User: What surface of this Pseudoalteromonas lipoprotein does the nanobody cover?

Target: MKKCLFFSLFPFFIFGCATPYKPNGMGGGYDDWKLGEGLYRVAFHGNGHSTKQQVNDYWHRRSSELCNGDYEVLEVHKTVSVMGISGELSSSLSVNQEAEIPIQIGKIQCL

Starting nanobody: QVQLQESGGGLVQAGGSLRLSCAASGNTSSISSMGWYRQAPGKEREFVAAIIIVGITFYADSVKGRFTISRDNAKNTVYLQMNSLKPEDTAVYYCASNGERYWGQGTQVTVSS

Predicted starting complex, target first:
């Protein structure tokens, strides 16, 4: 799990970001689609701070919540979304970088 | 808040084609996925197709190979190209975004035999 650090220096403090467990939106989250009786497709979207392990753990958490218990995994696809990050460090220097954002999508059958 | 508006429904003969559109407005930068559901009279709403913003698509088995979902990011619009239409495809088709979080009003598709 990526460590979010609350570090406070007077008068400054720095917030790190964990992967949020919430409906998908800013910072990531889950999407789910009901495909039939007890059958769902589930996606979990990370952010630039997320590990594949965190996304996998949250994917399984959402799957368990949808089924209110156990489920069988029928399909899993793990991929990344590439997000361009650019910025200006000085008047003569700029930075362009890409961040890999993990995404896990799969299909489950509630038991 | 995201608002979704479907268009392109209508009456078509079996074997024909239609293209549905769903235009999104409002807080479109928050959209993570868009998709289509349908509901025939007296039946439960069922999943048809979805596209996730990174381009991954998936389909219900009943439409795979006949329907194609695509997205125009510049217009915040998703399309459903429906080919080889059958009478059992007759339904109100609903656009949804962010999984099943936001819904349009629906557009009627009627496939005559």
């Amino acid at each position: 799990m990526k460590k979010c650090l609350f570090f406070s220096l007077f008068p400054f403090f720095i917030f790190g970001c964990a992967t949020p467990y919430k409906p998908n939106g800013m910072g990531g989250g889950y999407d789910d689609w009901k495909l039939g009786e007890g059958l769902y497709r589930v996606a979990f979207h990370g952010n630039g701070h997320s590990t594949k392990q965190q996304v996998n753990d949250y994917w399984h958490r959402r799957s368990s919540e949808l089924c209110n218990g156990d489920y069988e995994v029928l399909e899993v696809h793990k991929t990344v979304s590439v997000m361009g990050i650019s910025g200006e460090l000085s008047s003569s220097l700029s930075v362009n970088q890409e961040a890999e954002i993990p995404i896990q999508i799969g299909k489950i059958q509630c038991l | 808040q995201v608002q979704l508006q479907e268009s392109g429904g209508g009456l078509v003969q079996a074997g024909g084609s239609l293209r549905l559109s769903c235009a999104a407005s409002g807080n479109t930068s928050s959209i993570s996925s868009m998709g289509w559901y349908r509901q025939a009279p007296g039946k439960e709403r069922e999943f048809v197709a979805a596209i996730i913003i990174v381009g991954i698509t998936f389909y219900a088995d009943s439409v795979k190979g006949r329907f194609t979902i695509s997205r125009d990011n510049a217009k915040n619009t998703v399309y459903l190209q429906m080919n080889s239409l059958k009478p059992e495809d007759t339904a109100v088709y609903y656009c949804a975004s962010n999984g099943e979080r936001y819904w349009g009003q629906g557009t009627q598709v009627t496939v005559s035999s």

Expert: It covers a patch of strands, including target W33, L35, R41 and I105, and the loop around N24. Numbering runs sequentially along each chain, not by an antibody scheme. All structures and binding effects here are computed, with nothing made or measured.

User: The first trial swaps binder F58, which rests against target W33 and R41 from CDR2. Assess whether F58L damages binding.

Expert: It does; predicted binding suffers badly, and no reliable pose emerges. Leucine probably cannot replace a flat ring against tryptophan and arginine. The starting design remains the incumbent, the best so far.

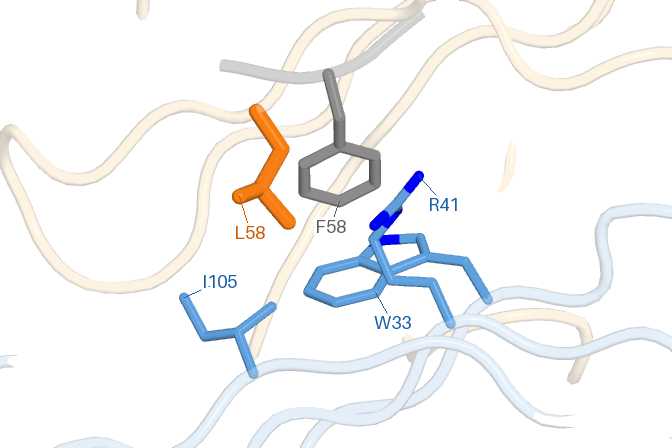
F58L near target W33, R41 and I105, with the old side chain gray, the new one orange and target residues blue. Here and below, any dashes link polar atoms that lie close in one sampled model; some don't hold up in repeat predictions, and the text doesn't count them.

User: Binder S33 in CDR1 and A50 in CDR2 both lie against target W33. Is S33T with A50V an improvement?

Expert: No; predicted binding is neither better nor worse. Both still meet W33, and the threonine reaches target D31, but binder S32 loses its hydrogen bond to D31 and F58 leaves W33. Gains and losses may cancel.

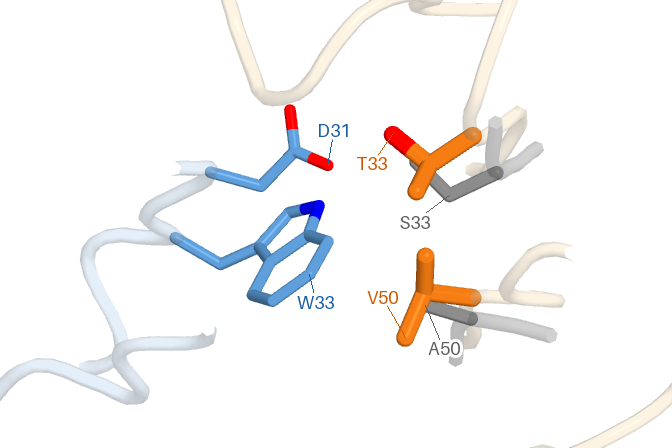
S33T and A50V near target D31 and W33.

User: I'm tempted to drop S33G, at that same contact with target W33. Would I miss a better binder?

Expert: No, it is predicted to bind about the same. Glycine only grazes W33, so the serine side chain seems dispensable here.

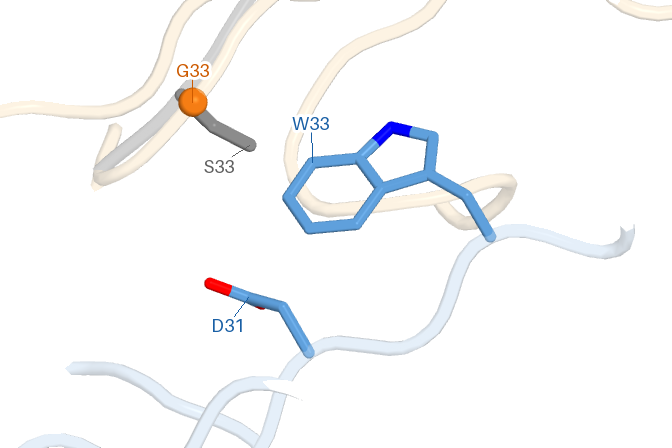
S33G near target D31 and W33.

User: Binder S32 in CDR1 hydrogen-bonds to target N24 and D31, while F58 meets W33 and R41. Assess whether S32R with F58H damages binding.

Expert: It does, severely: the prediction finds no dependable pose. Arginine may be too long for serine's niche, but either swap could be responsible.

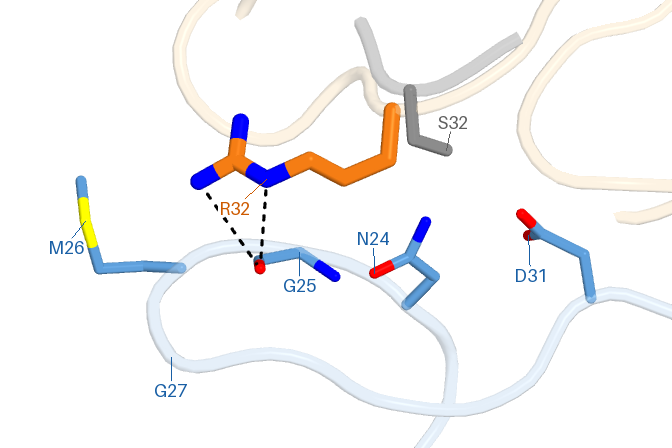
S32R near target N24, M26 and D31.

User: Binder R101 in CDR3 leans on target P23. Does R101S improve binding?

Expert: No; computed binding holds level. Serine makes no lasting contact, and binder I52 and I56 lose packing. New hydrogen bonds, from binder S33 to target D31 and binder Y37 to the target K34 backbone, may compensate.

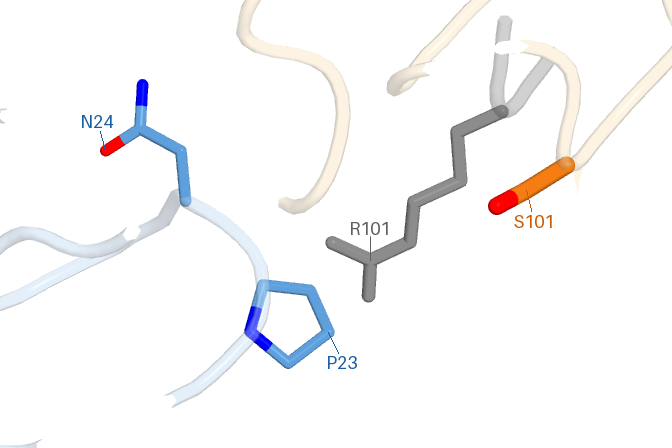
R101S near target P23 and N24.

User: Binder S32 bonds to target N24 and D31, and G99 in CDR3 skims target D31, D32 and W33. Would dropping S32R with G99Y mean missing a better binder?

Expert: No, drop it; predicted binding falls sharply, with no credible pose. Both swaps add bulk close to the target, so crowding is plausible.

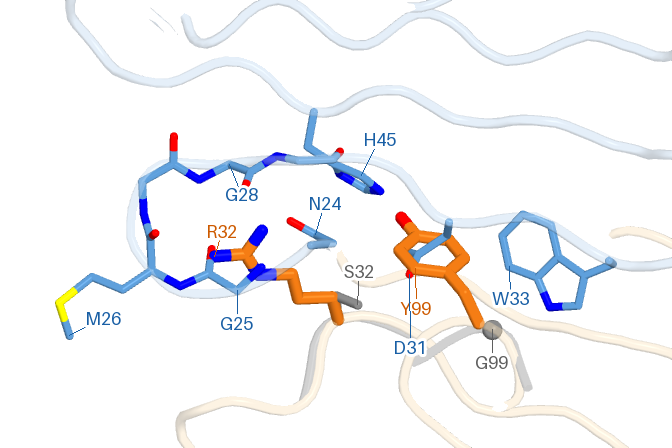
G99Y and S32R laid onto the incumbent's pose, near target N24, D31 and W33.

User: Binder E100 in CDR3 hydrogen-bonds to the target K34 backbone, and F58 meets W33 and R41. Assess whether F58L with E100I does damage.

Expert: It does; modelled binding is far worse, without a settled pose. F58L does that alone, so this says little about E100I.

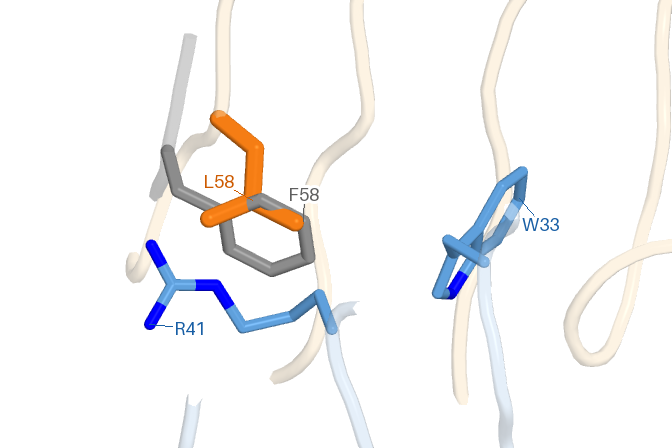
F58L near target W33 and R41.

User: Binder S33 sits on target W33, and G99 skims target D31 through W33. Is S33T with G99L an improvement?

Expert: No, a large predicted regression, with no trustworthy pose. S33T is tolerated alongside A50V, so suspicion falls on leucine replacing the tiny glycine.

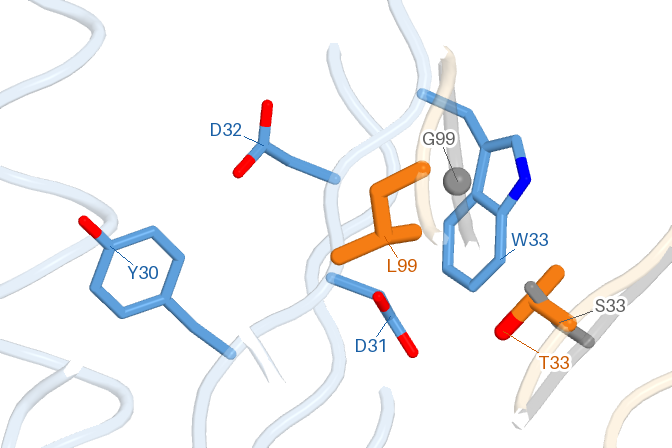
G99L and S33T laid onto the incumbent's pose, near target D31, D32 and W33.

User: I'm tempted to skip S32E with G99Y, replacing the serine bonded to target N24 and D31 and the glycine beside target D32. Would I miss anything?

Expert: No; predicted binding declines steeply, and no pose is convincing. Tyrosine at binder 99 has now fared badly beside either charge at 32, hinting at size more than charge, though neither swap is isolated.

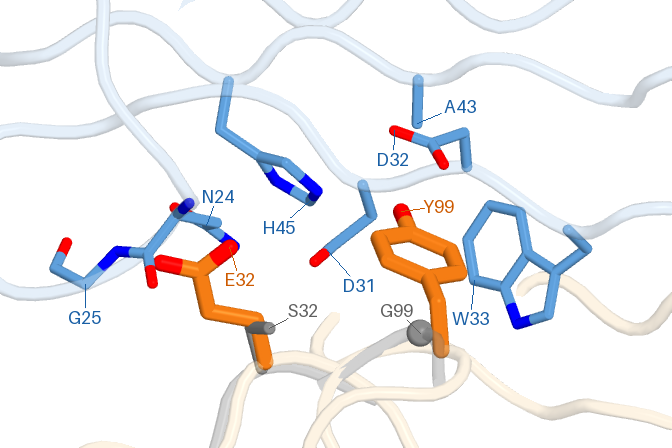
G99Y and S32E laid onto the incumbent's pose, near target N24, D31 and W33.

User: Binder T28 in CDR1 has no stable contact, and E100 bonds to the target K34 backbone. Assess whether T28I with E100G damages binding.

Expert: It doesn't; predicted binding improves, making this the incumbent. Neither new residue holds a contact, but binder Y37 now bonds to the K34 backbone, S33 bonds to target W33, and F58 reaches target L35, while binder I52 leaves W33. Removing a negative charge near target D32 may help the binder settle, though the swaps share the credit.

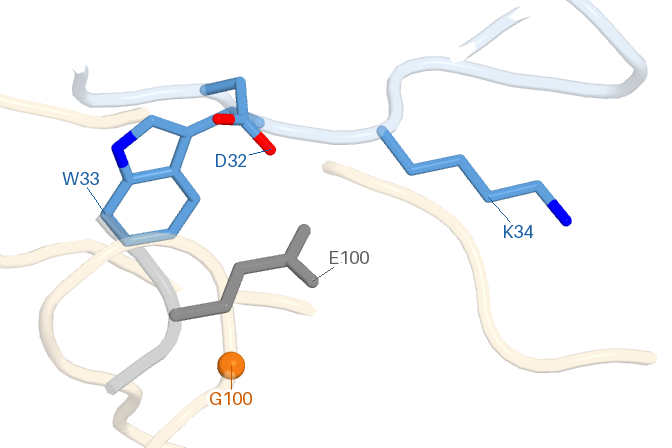
E100G near target D32, W33 and K34.

User: Binder S29 in CDR1 has no regular partner, and I52 in CDR2 now only brushes target H45 and I105. Is S29F with I52D an improvement?

Expert: Yes, a predicted improvement, and both join the incumbent. F29 has no firm contact, and D52 just grazes target I105. Binder I31 gains packing on target G25, and I53 on H45, while binder S32 loses its bond to D31. The loops may be repositioning, through either swap.

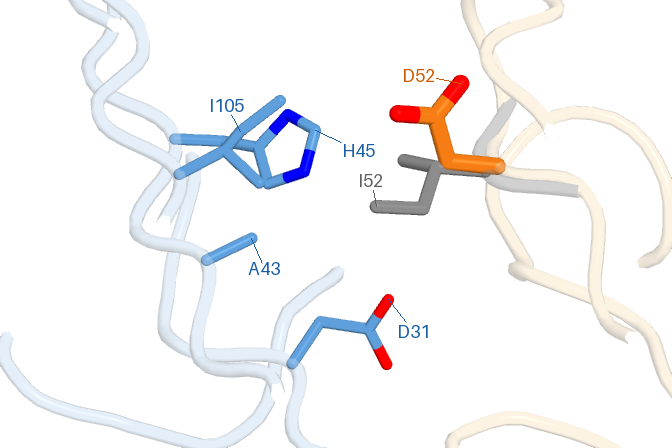
I52D near target D31, H45 and I105.

User: Binder S97 in CDR3 hardly touches target W33. Would dropping S97M mean missing a better binder?

Expert: Yes, keep it; it is predicted to bind better and becomes the incumbent. Methionine makes no lasting target contact, yet binder I28 now packs against target M26, D52 against I105, and I53 against I103. The effect looks indirect, perhaps through support of the binder's loops.

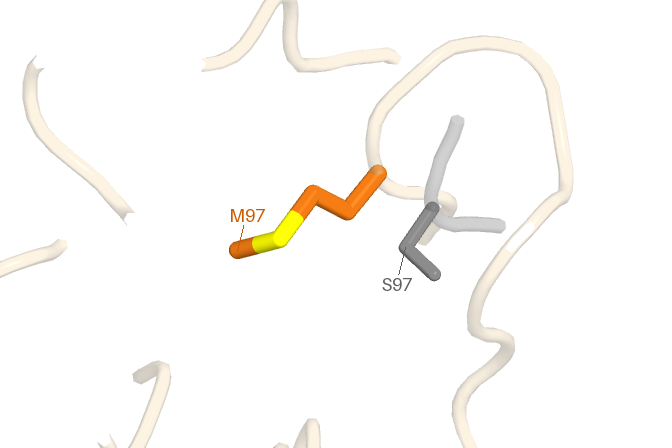
S97M, with no target residue close enough to be drawn.

User: Binder F58 now lies against target L35 and R41. Assess whether F58H alone damages binding.

Expert: It doesn't; predicted binding is stable, and the incumbent keeps phenylalanine. Histidine stays on R41 and hydrogen-bonds to target E75, but loses L35. A flat ring may be what matters. This casts suspicion on S32R in the earlier pairing, although the background has changed.

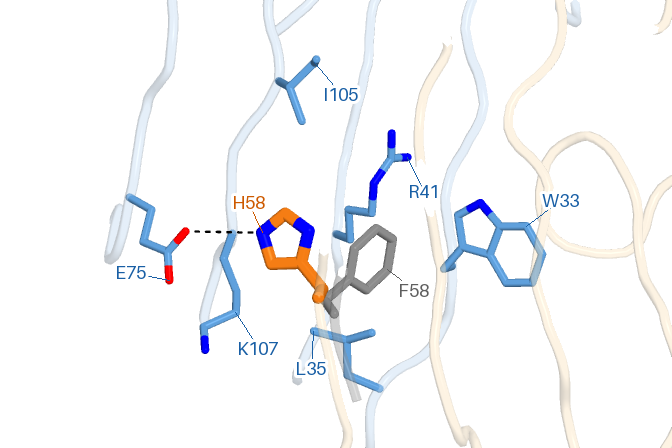
F58H near target L35, R41 and E75.

User: Binder M97 and G100 both lack steady target contacts. Is reverting them, M97S with G100E, an improvement?

Expert: No, a predicted regression. Serine grazes target W33 and glutamate grazes D32 and K34, while packing on target M26, I105 and T79 disappears. That fits an indirect role for CDR3, though losing the methionine alone could explain it.

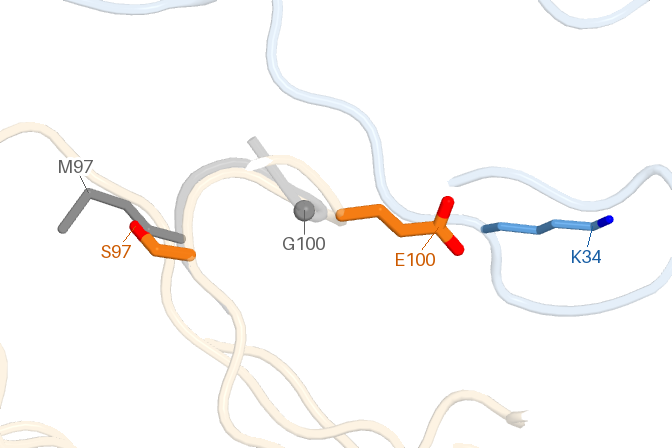
G100E and M97S near target K34.

User: Binder G35, at the end of CDR1, lightly touches target W33. If I drop G35F, do I miss a better binder?

Expert: No, drop it; computed binding is far worse, with no reliable pose. The phenyl ring probably takes space that W33 needs.

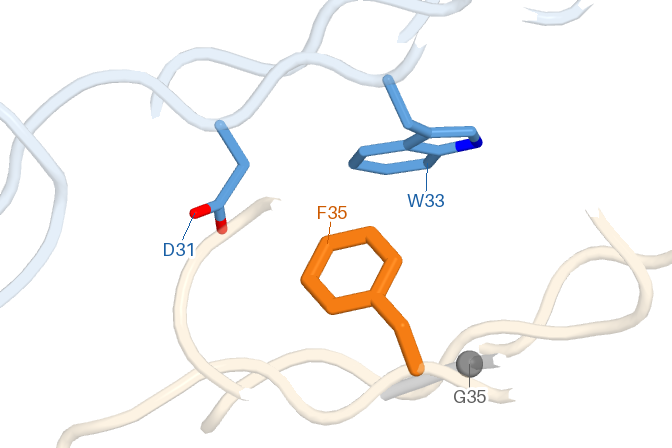
G35F near target D31 and W33.

User: Binder A96 in CDR3 packs against target W33, which G35 just brushes. Assess whether G35K with A96V damages binding.

Expert: It does; predicted binding suffers greatly, and no pose holds. Both swaps enlarge residues around W33, consistent with crowding, though valine's own effect is unknown.

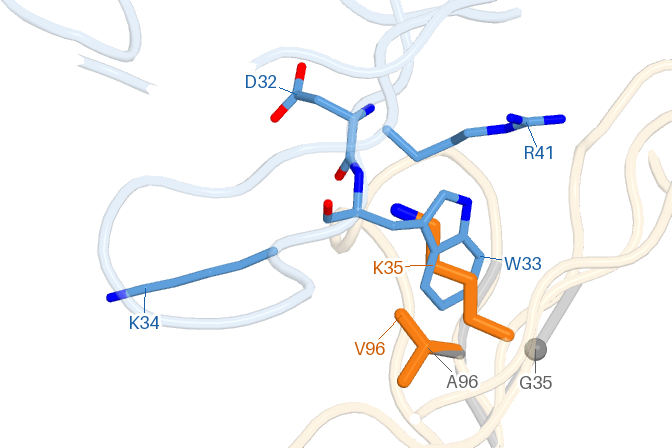
G35K and A96V laid onto the incumbent's pose, near target D32, W33 and K34.

User: Binder I53 in CDR2 rests on target H45 and I103. Does I53S improve binding?

Expert: No; modelled binding is about the same, so isoleucine stays. Serine only skims both, and binder D52 loses its packing on target I105. The contacts don't explain why this costs so little.

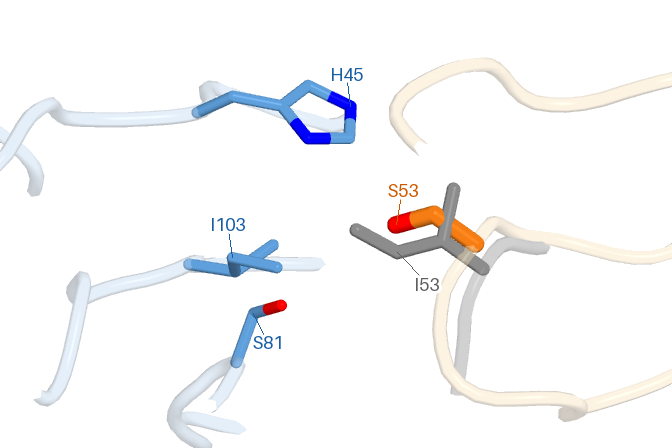
I53S near target H45, S81 and I103.

User: I'm tempted to drop G99R, where the binder's glycine skims target D32 and W33. Would I miss a better binder?

Expert: No; predicted binding drops sharply, leaving no dependable pose, despite the target aspartates nearby. This trial isolates position 99. With the tyrosine and leucine variants, it suggests a need for glycine's small size or backbone flexibility.

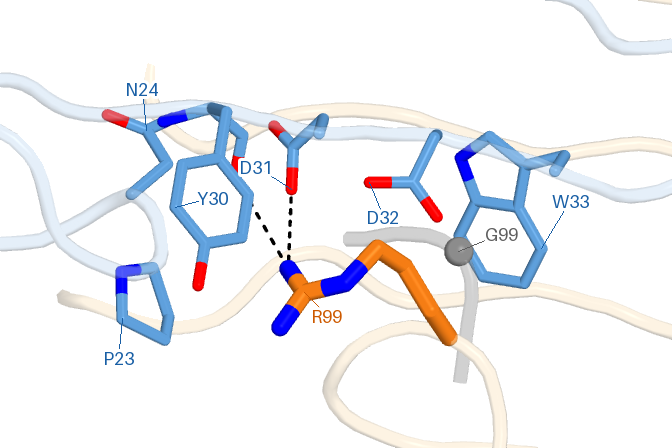
G99R near target D31, D32 and W33.

User: Which design is best overall?

Expert: The incumbent carrying T28I, S29F, I52D, S97M and E100G. It is predicted to bind far better than the start, with a confidently modelled interface.

Final nanobody: QVQLQESGGGLVQAGGSLRLSCAASGNIFSISSMGWYRQAPGKEREFVAAIDIVGITFYADSVKGRFTISRDNAKNTVYLQMNSLKPEDTAVYYCAMNGGRYWGQGTQVTVSS

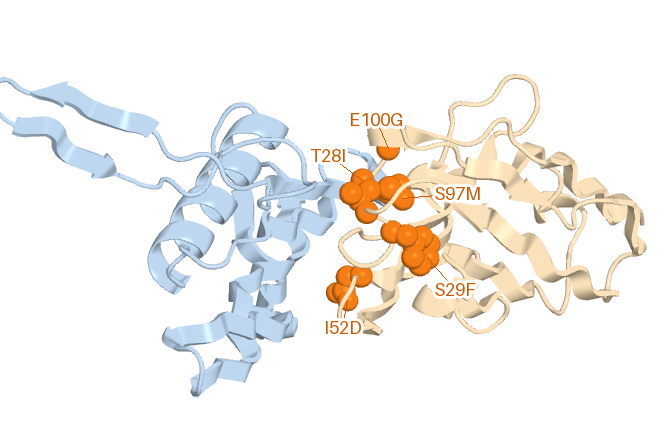
The whole final complex, with the target pale blue, the binder pale orange and side chains that differ from the start as orange spheres.

User: What does this target want from a binder?

Expert: The predictions favor room for target W33, surrounded by small binder residues S33, G35, A50 and A96 and the framework aromatics Y37 and F47. They favor a flat ring, phenylalanine or histidine, at binder 58 against target R41.

Polar side chains supply hydrogen bonds: binder S33 to target D31 and W33, Y37 to the K34 backbone, and N98 to N24. Hydrophobic ones cover the edges, with binder I28 and I31 on target M26, V54 on T79, and I56 on H77. Binder 33, 53 and 101 appear to tolerate smaller residues.

The predictions also favor binder M97 and, as pairs, I28 with G100 and F29 with D52, apparently largely through their effects on other contacts. They argue against bulk at binder G35 or G99, leucine at 58 and, less certainly, long charged side chains at 32.